Designing a minibinder for a Nitratiruptor dehydrogenase

A proline, the second of two in a row, sits in a helix at the binding site of this dehydrogenase from an unclassified Nitratiruptor. The target chain may be just one domain of the enzyme. Every structure and binding effect described here is computed, and none is measured.

Target sequence: MDNKTRAFGYAFLSRMFEKELGEKEIEDLRNSPELLETIGEDAKEYIETHDLDKLLDELNIDFNSLFVINSQPVESLVIDSTGEILVGLQNPVMFFYFENGYEIDMNRTEILAPDHISIEFAFMQNLAYRNENKTAFKFLRDHLLQWVPPYLTAMRGVANTPFYKDLCDFTIDYMLNDYEMLKKEYPIDAL

Starting 63-residue binder: MKPNNFTLLKKMYGKAKPASEDKDDDGFDPVEMLEEIIEEVEDDPELVEALEEFLEQVKEEEQ

Every swap is made in the binder and compared with the baseline, the best design so far.

1. What do K2W, N4R, N5K and L34R do together? They are predicted to weaken binding greatly, and the baseline stays. The variant has no reliable pose. In the baseline, binder Asn5 hydrogen-bonds to the backbone of target Gln72 and Leu77, and binder Leu34 rests on target Pro150. Long, charged side chains may suit neither spot, though no swap can be singled out.

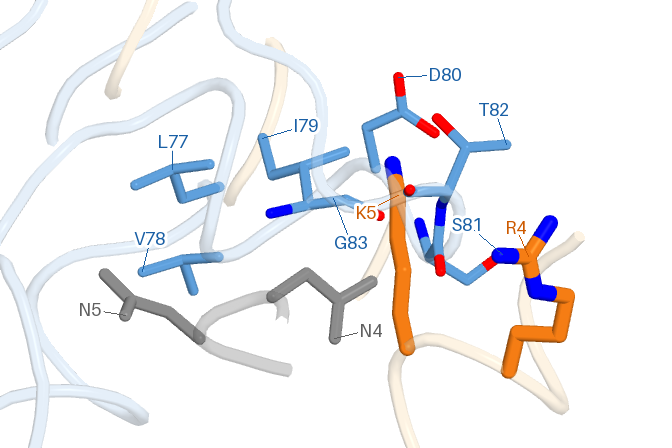
N5K and N4R overlaid on the earlier pose near target Leu77 to Gly83, with old side chains gray, new ones orange and target residues blue. Here and below, any dashes link polar atoms that lie close in one sampled model; the text counts only contacts that most of the models share.

2. How does K2R with L51K fare? The predicted effect is strongly negative, so both are dropped. No dependable pose emerges. The binder's Lys2 has no lasting contact, whereas its third-helix Leu51 lies against target Pro150. A charge on that nonpolar ring is the likelier problem.

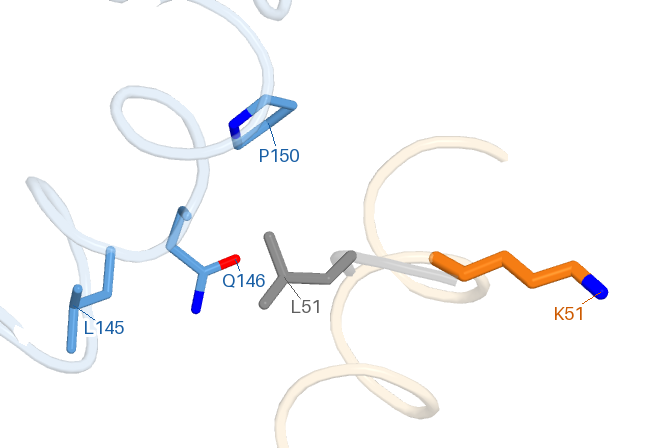
L51K overlaid on the earlier pose beside target Leu145, Gln146 and Pro150.

3. Does V48A, in the third helix, matter? Predicted binding is essentially unchanged, and the swap is not kept. Neither valine nor alanine steadily touches the target here, which probably explains the indifference.

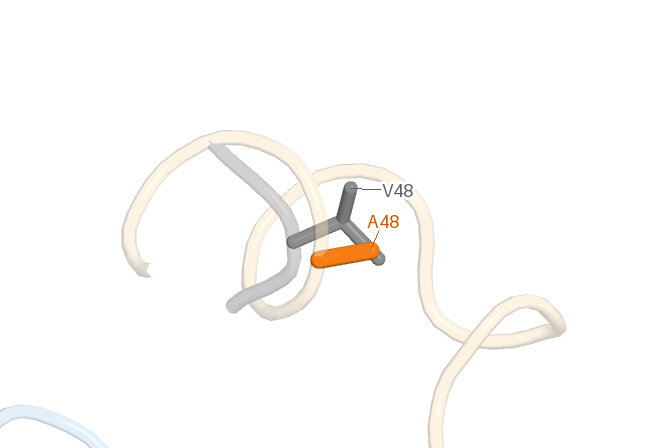
V48A, with no target residue near enough to draw.

4. What comes of N5Q, I37V, L51I and Q57E? The set is computed to be unfavorable and is left behind. Its pose is uncertain. Glutamine lengthens the hydrogen-bonding side chain at binder position 5, valine shortens a residue nestled against target Pro149, Ile172 and Leu176, and isoleucine reshapes the contact with target Pro150. Even such conservative swaps may spoil a close fit.

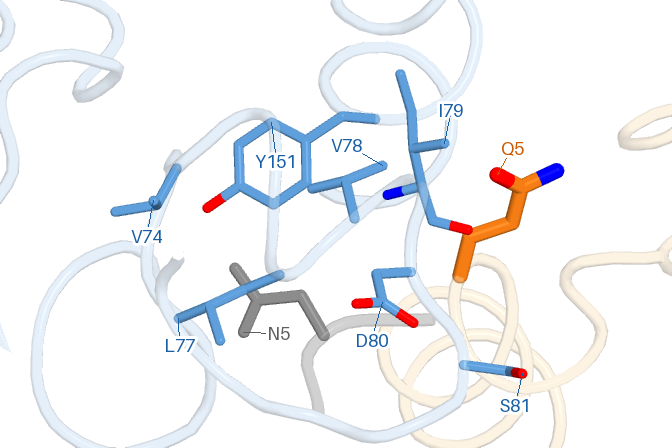
N5Q overlaid on the earlier pose near target Leu77, Val78 and Tyr151.

5. What about F6K, in the first helix? It is predicted to strengthen binding and enters the baseline. The old phenylalanine only grazes target Val78, and the lysine only grazes target Ser81. The binder shifts, bringing its Glu40 against target Leu176 and ending the closeness of its Glu46 to the like-charged target Asp142. The gain may come from this repositioning.

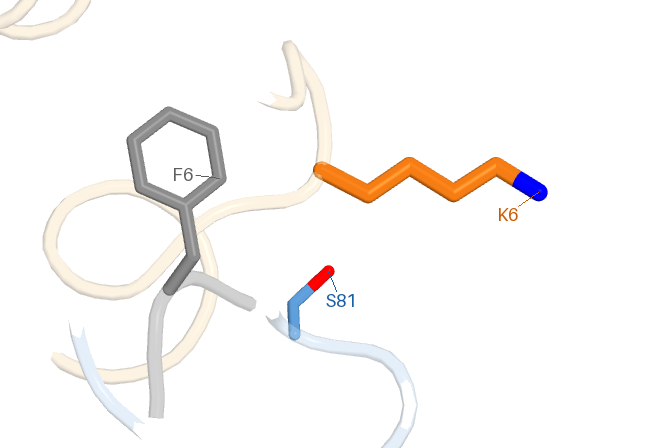
F6K beside target Ser81, with the old binder overlaid on the new pose.

6. Where do L8N, K10L, A19K and M33K lead? Their predicted effect is positive, and all four carry forward. Binder Lys33, in the second helix, keeps the methionine's contact with target Thr153 and adds a salt bridge to target Asp173. Position 8 gives up target Val78, while positions 10 and 19 make no steady contact. The bridge is a plausible contributor, but it is not tested alone.

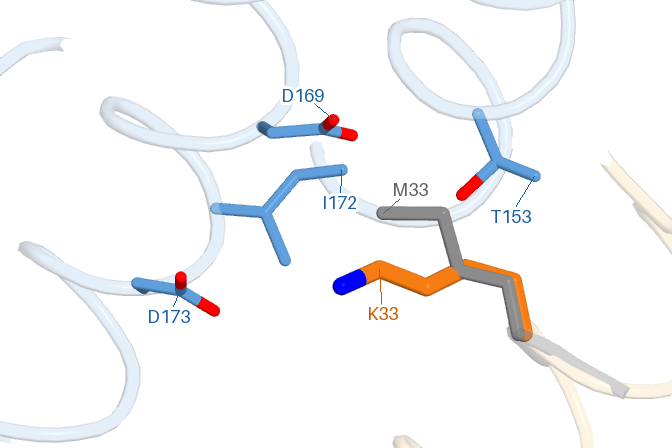
M33K among target Thr153, Asp169, Ile172 and Asp173.

7. How do Y13H, F28L, L47F and A50I work out? They are computed to be highly unfavorable, and none is retained. The variant cannot be placed with confidence. In the baseline, binder Tyr13 touches target Ala154, and the loop residue Phe28 covers target Thr153, Arg156 and Gly157. Shrinking both may cost packing, while extra bulk at binder positions 47 and 50 may crowd target Gln146.

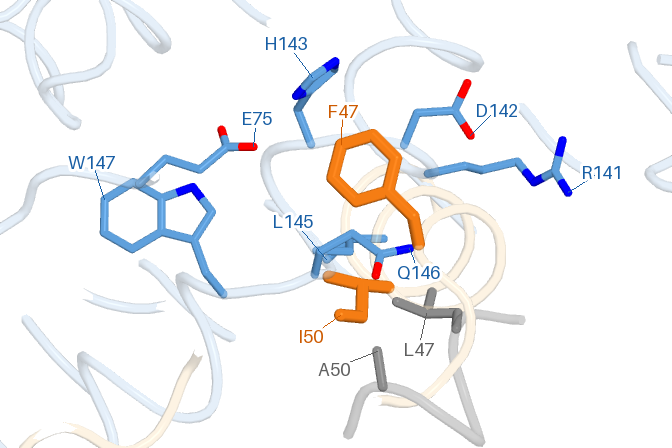
L47F and A50I overlaid on the earlier pose near target Leu145, Gln146 and Trp147.

8. What follows from L9V and E62L? The pair is computed to be favorable and joins the baseline. Binder Val9 meets target Tyr151 as leucine did, and position 62 stays out of contact. The pose moves: binder Asn4 and Asn5 gain hydrogen bonds to the backbone of target Ser81 and Gln72, while the Lys33 salt bridge disappears. The smaller valine may let the first helix settle more snugly.

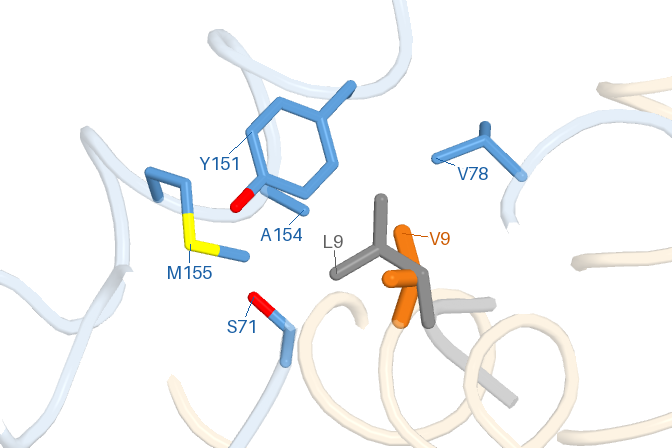
L9V near target Val78, Tyr151 and Ala154.

9. What does Y13H do alone? It is predicted to weaken binding, so tyrosine stays. Binder Tyr13 hydrogen-bonds to the backbone of target Pro150 and leans on target Thr153 and Ala154. Histidine instead meets target Asn70, Met155 and Val158 in a shifted pose, and the bonds just gained by binder Asn4 and Asn5 vanish. Tyrosine's reach and hydroxyl seem to hold this helix in place.

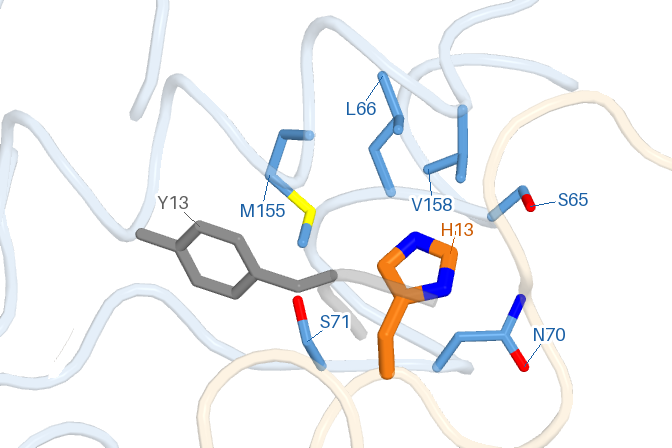
Y13H near target Asn70, Met155 and Val158, with the old binder overlaid on the new pose.

10. What results from I37M and D44M? The predicted effect is sharply negative, leaving the baseline as it is. No convincing pose is found. Methionine cannot reproduce the salt bridge from binder Asp44, in a loop, to target Arg141. At position 37, it may also fit target Pro149, Ile172 and Leu176 less well than isoleucine.

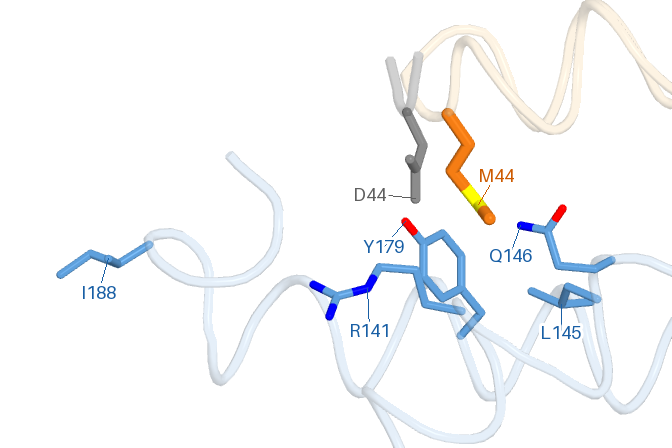
D44M near target Arg141, Tyr179 and Ile188.

11. How does the binder respond to N5M, A16V and D43K? They are predicted to weaken binding substantially and are discarded. The pose shifts, and binder Met5 keeps none of the asparagine's contacts with target Ser71, Gln72 and Leu77. Binder Val16 merely brushes target Val158, where alanine sat against Gly157. The charge reversal at position 43 removes a salt bridge to target Lys183. Any of these losses could contribute.

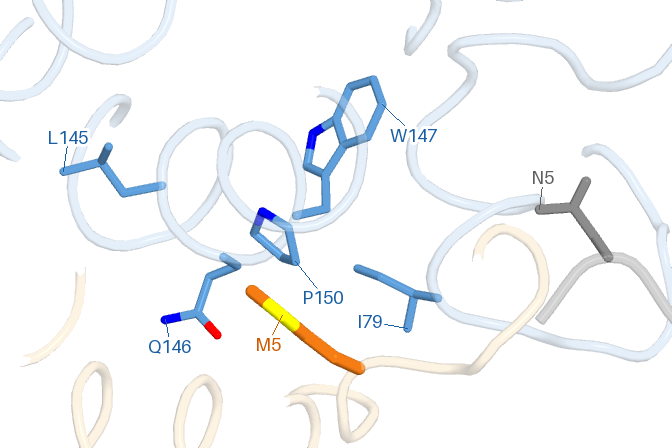
N5M near target Ile79, Gln146 and Trp147, with the old binder overlaid on the new pose.

12. What happens with V9Y and Y13F? The combination is computed to be unfavorable and is not adopted. Binder Tyr9 touches target Ala154 as well as Tyr151, but Phe13 has no hydroxyl to bond with the backbone of target Pro150. Binder Asn5 and Lys6 also lose bonds to the backbone of target Leu77 and Ile79. The missing hydroxyl echoes trial 9, though bulk at position 9 could share the blame.

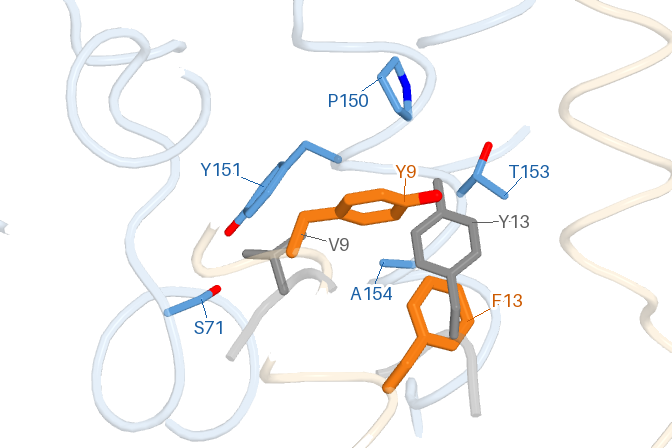
V9Y and Y13F near target Pro150, Tyr151 and Ala154.

13. Do D26W and L47I make a difference? The predicted effect is neutral, and the baseline stands. Binder position 26 has no steady contact either way. Binder Ile47 keeps target Leu145 and trades Gln146 for Arg141 and Tyr179, while the salt bridge to target Lys183 passes from binder Asp43 to Asp44. These exchanges appear to balance.

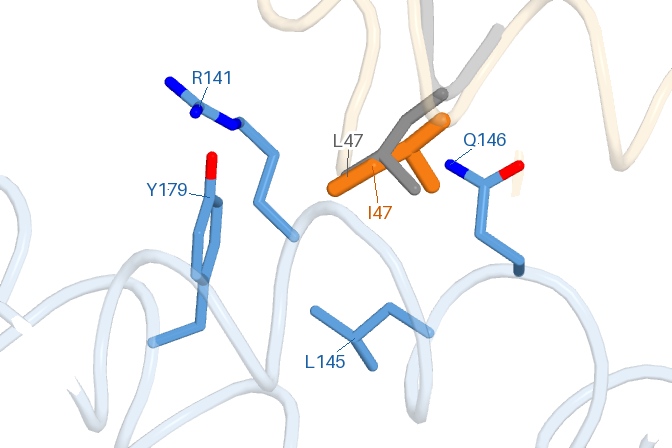
L47I among target Arg141, Leu145, Gln146 and Tyr179.

14. What is the effect of D43T with L47K? It is computed to be very unfavorable, so neither is kept. The pose is again unreliable. Threonine lacks the charge that pairs binder Asp43 with target Lys183. Lysine at position 47 would put a positive charge beside the target's nonpolar Leu145 and near its Arg141, probably a poor match for both.

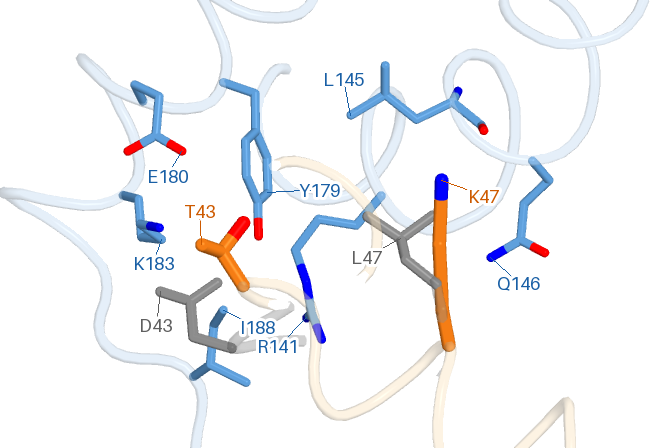
L47K and D43T overlaid on the earlier pose near target Arg141, Leu145 and Lys183.

15. What do P18A, I37L and L51W bring? They are predicted to strengthen binding and become part of the baseline. Binder Trp51 spans target Pro149 and Pro150 and hydrogen-bonds to the backbone of target Leu145. Binder Leu37 retains only target Ile172, Ala18 makes no steady contact, and binder Asp44 loses its bridge to target Arg141. Aromatic rings pack well on prolines, making tryptophan the likeliest contributor, although it is not isolated.

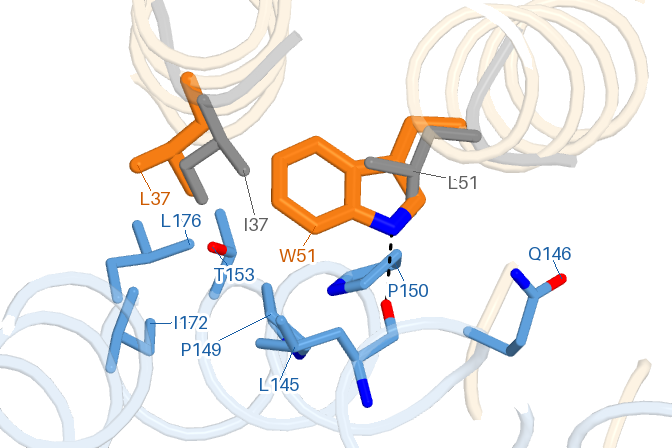
L51W and I37L near target Leu145, Pro149, Pro150 and Ile172.

The best design is the one from trial 15, carrying the swaps of trials 5, 6, 8 and 15. It is predicted to bind far better than the start, with a confidently modelled interface.

Final sequence: MKPNNKTNVLKMYGKAKAKSEDKDDDGFDPVEKLEELIEEVEDDPELVEAWEEFLEQVKEELQ

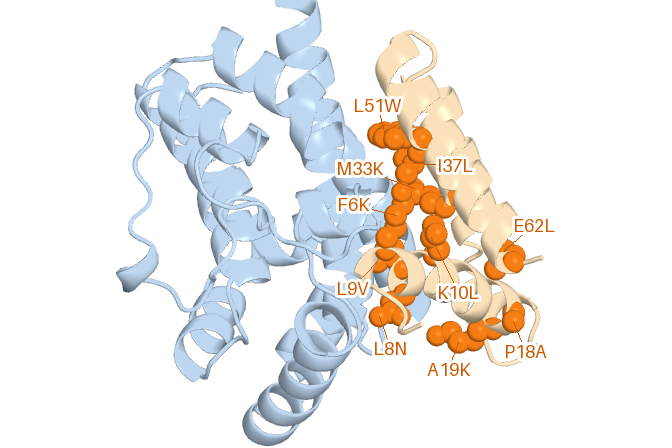
The final complex, with the target pale blue, the binder pale orange and the side chains that differ from the start as orange spheres.

For this target, the predictions favor covering Pro149 and Pro150 with nonpolar binder residues: Trp51, supported by Leu34 and Phe54. They favor tyrosine at binder position 13, bonded to the target's Pro150 backbone, and Asn4, Asn5 and Lys6 bonded to the target backbone between Gln72 and Ser81. Compact Val9 and Ala16 suit target Tyr151 and Gly157, and Phe28 covers target Thr153 and Arg156. Branched nonpolar side chains at binder positions 37 and 47 suit target Ile172 and Leu145.

The predictions argue against replacing binder Tyr13 or Asn5, placing positive charges at positions 34, 47 or 51, and removing the acids at 43 and 44. Apart from Y13H, these warnings rest on grouped swaps and are correspondingly less certain.